# Antibody Fv variants against a bacterial zinc-finger domain-containing protein

Target sequence: MQIPIDKLKTMVRGVARTQEKEYSCDDVYQLLDEFTEAVAQGKDVAKLMPLVQQHLEMCPDCREEFEALLRVVRAAQPGA

Starting Fv, with heavy (HC) and light (LC) chains each numbered sequentially: VH: QVQLVQSGAEVKKPGASVKVSCKAFGYTFNSRFMHWVRQAPGQGLEWVGWIFPYNGNTRYAQKFQGRVTMTRDTSISTAYMELSRLRSDDTAVYYCARRNIFDIDDPDSWGQGTMVTVSS VL: DIQMTQSPSSVSASVGDRVTIACQASQYSRNSHNWYQQRPGKAPQLLIYKNEPANSGVPSRFSGSGSGTDFTLTINSLQPEDFATYYCQQDYSSSWTFGGGTKLEIK

Predicted starting complex, target first:
């Protein structure tokens, strides 16, 4: 059985779009300030930015950057 | 306060399957990985895998690949671990655990454990 | 696969003693240098996270130290409640690895 090349490319793109549910470190870096502000505001970040959340669970370097930034953002908040 | 409450003890025969549940309280269930760890009597801790409840993504330790399935039901904040083709050396206490990266003063919560006994 | 070598496997000690437990990982992770305490019949409890006390309830006699793949747990002036089993732990891309454990017993 032989699959036409165009159908095979479409199947690969479909799999790739499914796999696009994972962010790289560069993707997270671009969003980290916004994510950290949302966390500090008590927003549901898993709903808003689930792929950033998933990456921070898995990437120690990005997690360390997030933790440092969160400390700074929280120290700047009123009500201390 | 974060609390993880697991289902009760199970006794199974070799070749059967077991499904352990872990219900979460006190945090947003979808937002954190849920890990599973087991401990055979008198032995050390052995990581089984994790599930991300938001999307159902999983990762399993190599030893359990092909025999373990982790699922969840987000409407009742409950994670599940199913282990199939049980052997006597699967006899262990099975724990669920959640690590919180947002609050360093409470980074870790564990369930009470579920004893699974596999005997002929 | 990450390997974690923990030593010793058991220690006999007296109340008031100082005990040091060592761990060596085959690969380093920034989410390493973690230690669990497990009392008989209880779930493990995270005691040290990234060389720091895991929460404000951890007594000051517990300290973690080390860098890279080698790290230690030190317990100064042992108390009766410290007789338990201790596990080192590392998180490598959310895959957890535990040391083989150190059983601390009353001499």

All structures and binding outcomes here come from computation, not from experiment.

## CDR-H3 and CDR-L3

The first variant is HC Arg32His/Phe102Leu. HC Arg32 only grazes target Gln53 and Glu57, while HC Phe102 rests against target Phe35, Val39, Val45, Gln53 and Phe66 and hydrogen-bonds to Arg74 through its backbone. The pair is superior by the score and becomes the baseline. His32 stays peripheral, and Leu102 keeps the same patch except for Val45 and Arg74. A smaller hydrophobic side chain seems sufficient there, though neither swap can be credited alone.

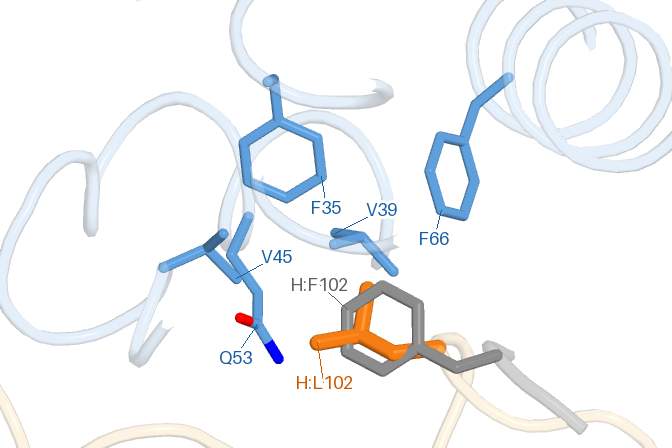
HC Phe102Leu, with the old side chain gray, the new one orange, and target Phe35, Val39, Val45, Gln53 and Phe66 blue. The close-ups each come from a single predicted structure, whose polar contacts are dashed; the text counts only contacts that most of the models share.

LC Ser94Val replaces a serine that brushes target Glu57 and Met58. The result is a predicted loss. Valine packs against Met58, but HC Leu102 loses target Val39 and Gln53, suggesting that the local contact comes at a cost elsewhere.

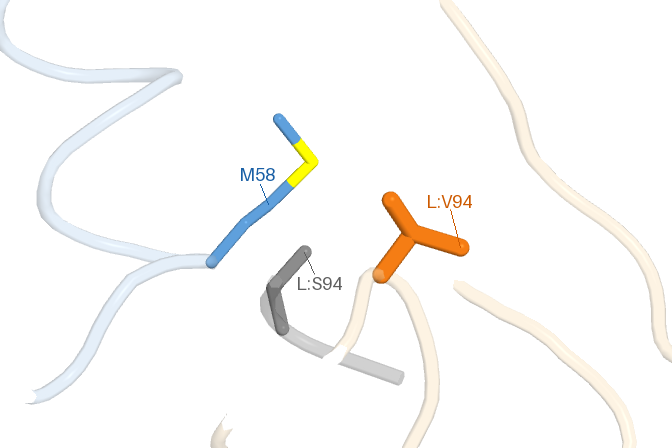
LC Ser94Val beside target Met58, with the old binder laid onto the new pose.

In HC Thr28Lys/Ile101Asp, the threonine hardly reaches target Asp44, whereas the isoleucine lies against target Leu56, Glu57 and Arg63. This variant is far inferior by the score, and no reliable complex is modelled. Replacing hydrophobic packing with a carboxylate near Glu57 is a plausible cause, but Lys28 may contribute.

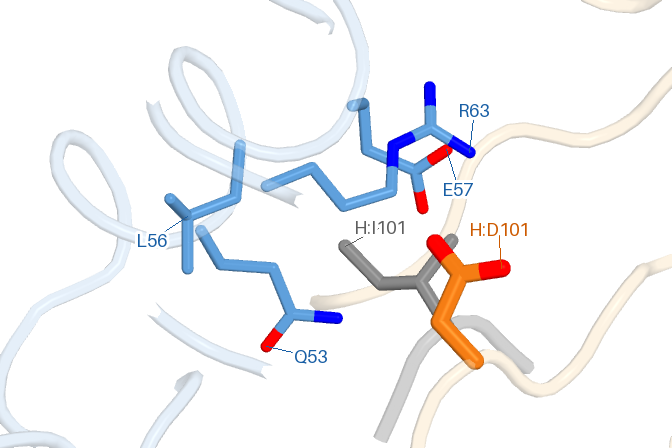
HC Ile101Asp laid onto the earlier pose, near target Gln53, Leu56, Glu57 and Arg63.

HC Ile101Lys changes that same isoleucine alone. A predicted loss follows. The pose shifts, and lysine hydrogen-bonds with target Glu57 but brings its positive charge close to target Arg63. With both charges nearby, this site probably suits a neutral, hydrophobic side chain.

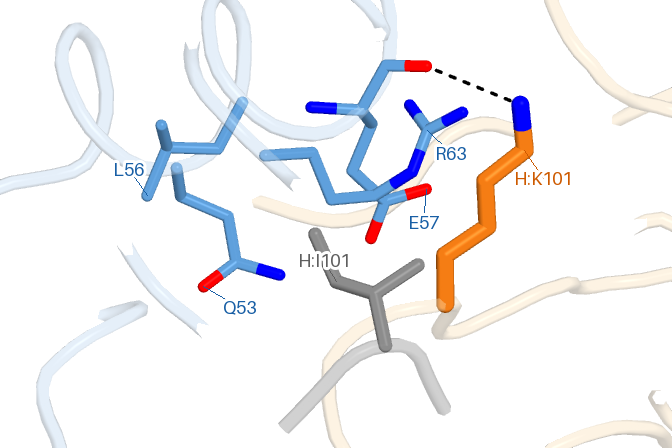
HC Ile101Lys among target Gln53, Leu56, Glu57 and Arg63.

## CDR-H1 and CDR-H2

HC Ser31Tyr/Asn55Thr alters a serine whose backbone hydrogen-bonds to target Gln53 and an asparagine that bonds to target Gln54. It brings a predicted gain, and both swaps carry forward. Tyr31 covers target Ala46, Lys47 and Pro50, while Thr55 scarcely meets Gln54. The ring's added packing may outweigh the lost hydrogen bonds, although this variant does not separate the swaps.

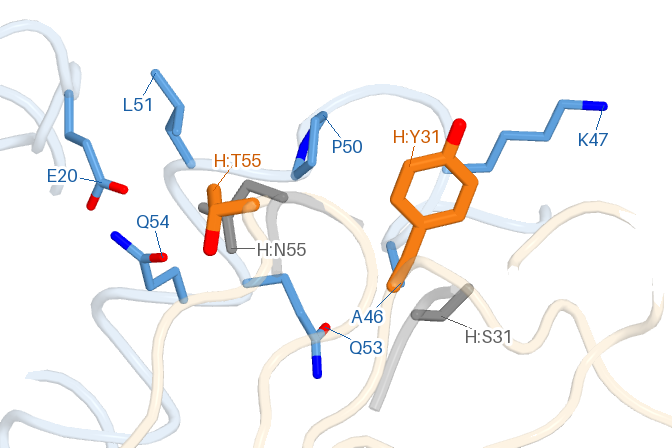
HC Ser31Tyr/Asn55Thr with target residues including Ala46, Lys47, Pro50, Gln53 and Gln54.

Next comes HC Phe33His/Thr55Arg. HC Phe33 contacts target Gln54, Glu57 and Met58, with a backbone hydrogen bond to Glu57, and HC Thr55 sits at the edge of Gln54. The predicted loss is large. With no dependable pose, contacts cannot show whether the more polar ring or the long, charged arginine is responsible.

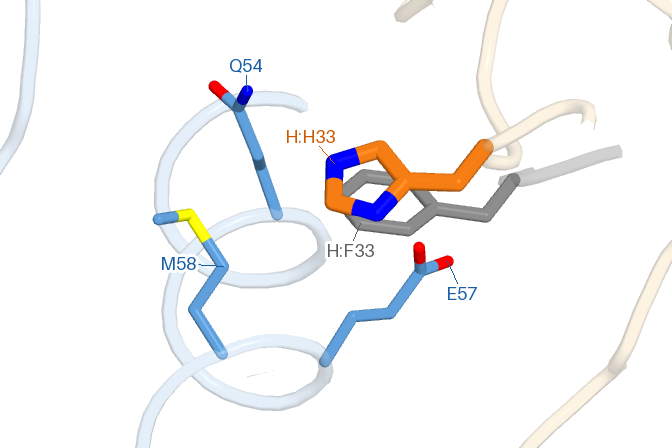
HC Phe33His with target Gln54, Glu57 and Met58.

HC Phe33Gly removes the ring from target Gln54, Glu57 and Met58 altogether. The variant is superior by the score and takes over as the baseline. Glycine retains the backbone bond, and HC Trp50 now packs against Gln54 and Glu57 and hydrogen-bonds to the latter. The phenylalanine was probably keeping the tryptophan from this surface.

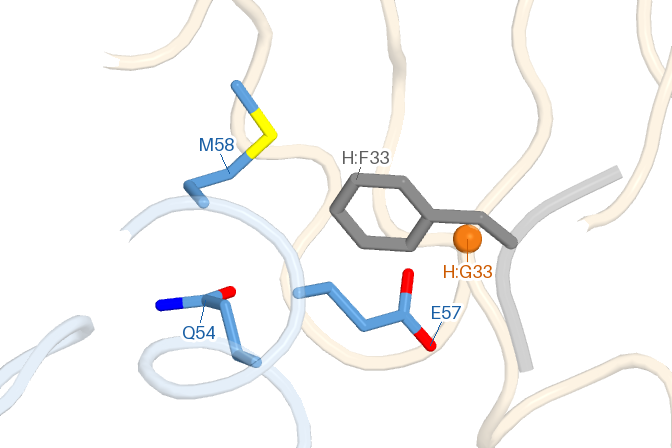
HC Phe33Gly with target Gln54, Glu57 and Met58.

HC Phe52Leu replaces a ring that spans target Pro50, Gln53, Gln54 and Glu57. By the score, it is far inferior. Leucine reaches only Gln54, and HC Trp50 loses its Gln54 packing and Glu57 hydrogen bond. Hydrophobicity alone appears insufficient where a broad, flat ring can lie along the helix.

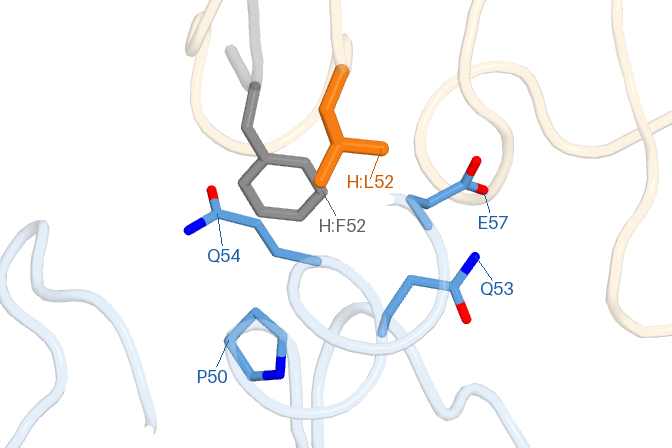
HC Phe52Leu against target Pro50, Gln53, Gln54 and Glu57.

HC Tyr31Ser/Phe52Gln exchanges that same ring along with the tyrosine over target Ala46, Lys47 and Pro50. This gives a large predicted loss. Ser31 hydrogen-bonds to target Asp44 and Gln53, and Gln52 to Glu57, but these polar contacts seem a poor substitute for aromatic packing.

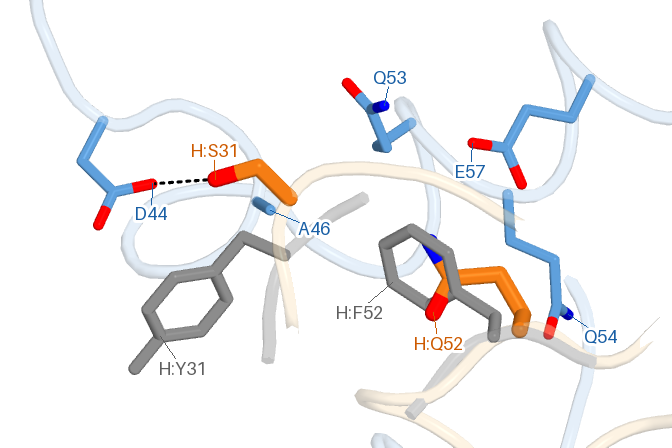
HC Tyr31Ser/Phe52Gln near target Asp44, Ala46, Gln53, Gln54 and Glu57, with the old binder laid onto the new pose.

HC Tyr31Gln changes only the residue covering target Ala46, Lys47 and Pro50. It is far inferior by the score. Glutamine keeps Ala46 and gains a backbone bond to target Gln53, but lets go of Lys47 and Pro50. Tyr31 therefore matters in its own right, probably because its ring covers the proline and the lysine's hydrocarbon stem.

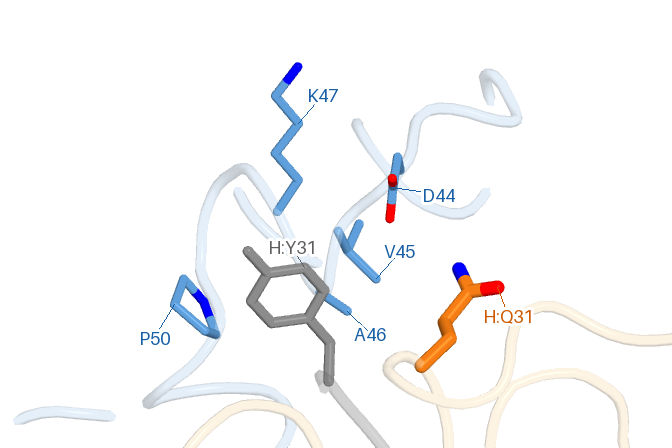
HC Tyr31Gln beside target Asp44, Val45, Ala46, Lys47 and Pro50.

HC Gly33Tyr adds a ring where only the backbone bonds to target Glu57. A large predicted loss results, with no trustworthy pose. Crowding of HC Trp50 is a likely reason: phenylalanine is accommodated here at a cost, and tyrosine is larger still.

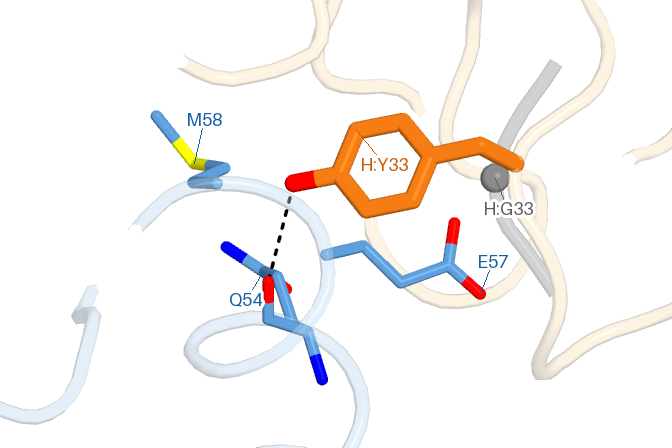
HC Gly33Tyr with target Gln54, Glu57 and Met58.

## Light-chain loops alongside CDR-H1 and CDR-H2

LC Ser94Asn changes a serine that, in the current baseline, touches target Met58 and hydrogen-bonds to its backbone. The swap is a predicted gain and joins the baseline. Asn94 pairs with Met58 backbone to backbone, HC framework residue Trp47 meets the same methionine, and LC Asn31 engages target Glu64. Asparagine may favor a loop shape that branched valine does not, though the two are tested on different baselines.

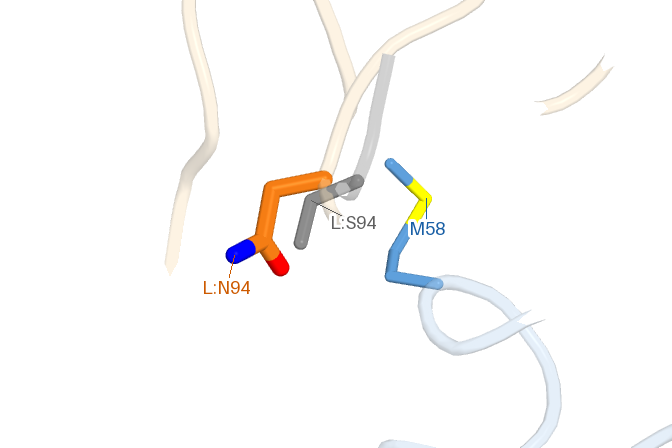
LC Ser94Asn beside target Met58.

HC Tyr31Trp/Thr55Gln involves the tyrosine on target Ala46, Lys47 and Pro50, and a threonine that now touches target Lys21 and bonds to Gln54. The pair is inferior by the score. Tryptophan keeps the tyrosine's partners and Gln55 keeps Lys21, but the Gln54 bond disappears, as do the bonds from HC Asn57 to both target residues. Disruption of this polar network may explain the result, though tryptophan's bulk could also matter.

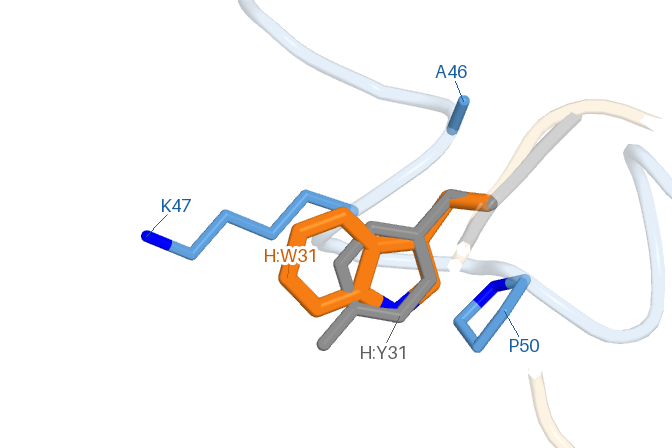
HC Tyr31Trp over target Ala46, Lys47 and Pro50.

HC Phe52Ser/LC Lys50Ser replaces the ring across target Pro50, Gln53, Gln54 and Glu57, plus a lysine salt-bridged to target Glu67. The outcome is a large predicted loss. HC Ser52 holds only Gln54, and LC Ser50 finds no stable partner. The result fits the other replacements of HC Phe52, so the salt bridge's own worth remains uncertain.

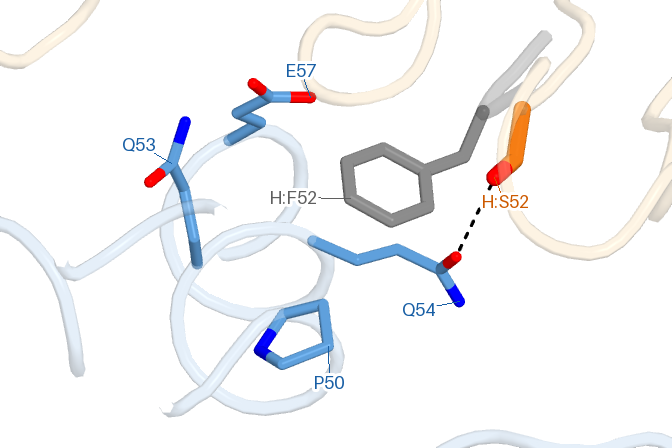
HC Phe52Ser against target Pro50, Gln53, Gln54 and Glu57.

In HC Thr55Asn/LC Ser93Gly, the threonine contacts target Lys21 and Gln54, while the serine skims target Met58 and Pro60. The score rates this variant inferior. HC Asn55 hydrogen-bonds to Gln54 and the Lys21 backbone, but HC Asn57 loses Gln54 and LC Asn94 loses its Met58 backbone bond. Competition between the HC asparagines or a more flexible LC loop could be responsible.

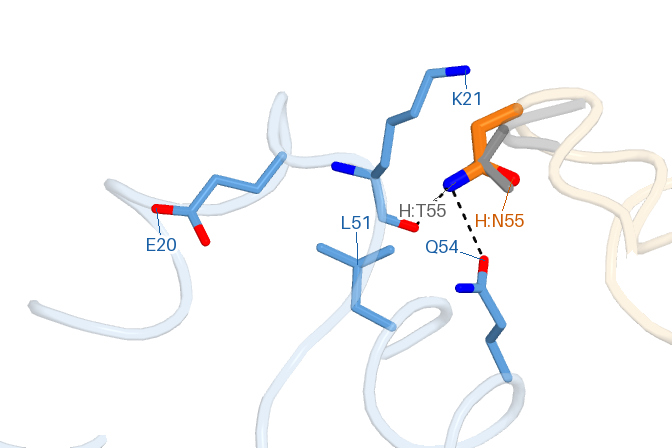
HC Thr55Asn near target Glu20, Lys21, Leu51 and Gln54.

LC Tyr92Asn replaces a ring in only glancing contact with target Met58 and Pro60. The score is essentially unchanged, and the baseline keeps tyrosine. Asparagine is equally peripheral, suggesting that this side chain contributes little.

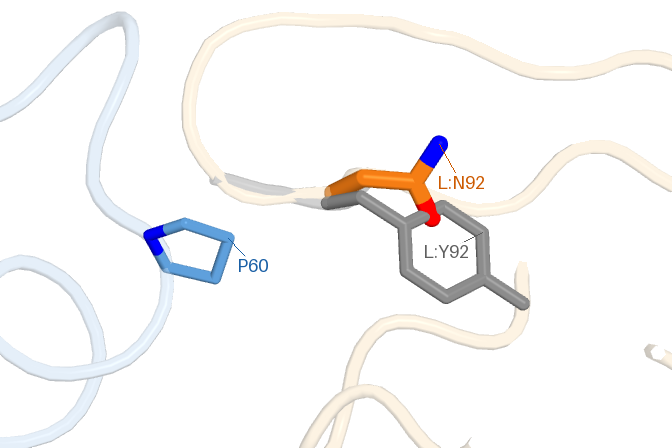
LC Tyr92Asn near target Pro60.

## The whole interface

The best design carries HC Ser31Tyr/Arg32His/Phe33Gly/Asn55Thr/Phe102Leu and LC Ser94Asn. It is far superior to the start by the score, and its interface is modelled with confidence.

Its sequence: VH: QVQLVQSGAEVKKPGASVKVSCKAFGYTFNYHGMHWVRQAPGQGLEWVGWIFPYTGNTRYAQKFQGRVTMTRDTSISTAYMELSRLRSDDTAVYYCARRNILDIDDPDSWGQGTMVTVSS VL: DIQMTQSPSSVSASVGDRVTIACQASQYSRNSHNWYQQRPGKAPQLLIYKNEPANSGVPSRFSGSGSGTDFTLTINSLQPEDFATYYCQQDYSNSWTFGGGTKLEIK

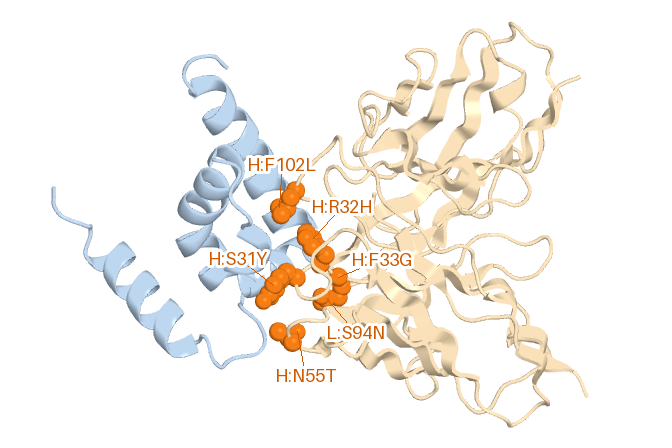
The final complex, with the target pale blue, the binder pale orange and side chains that differ from the start as orange spheres.

The predictions favor aromatic cover of the target's helical surface: tyrosine at HC 31 over Ala46, Lys47 and Pro50, and phenylalanine at HC 52 across Pro50, Gln53, Gln54 and Glu57. Glycine at HC 33 appears to make room for HC Trp50. In CDR-H3, the favored design uses hydrophobic side chains, with Ile101 against target Leu56 and Arg63, and Leu102 against target Phe35 and Phe66.

Around this core, the models favor compact polar residues: HC Thr55 and Asn57 at target Lys21 and Gln54, and LC Asn94 at target Met58. HC Arg59, LC Lys50 and LC Asp91 form salt bridges with target Glu22, Glu67 and Arg63 respectively, though none is tested alone. The predictions argue against charge at HC 101, bulk at HC 33, valine at LC 94, and giving up the rings at HC 31 or 52, even in return for new hydrogen bonds.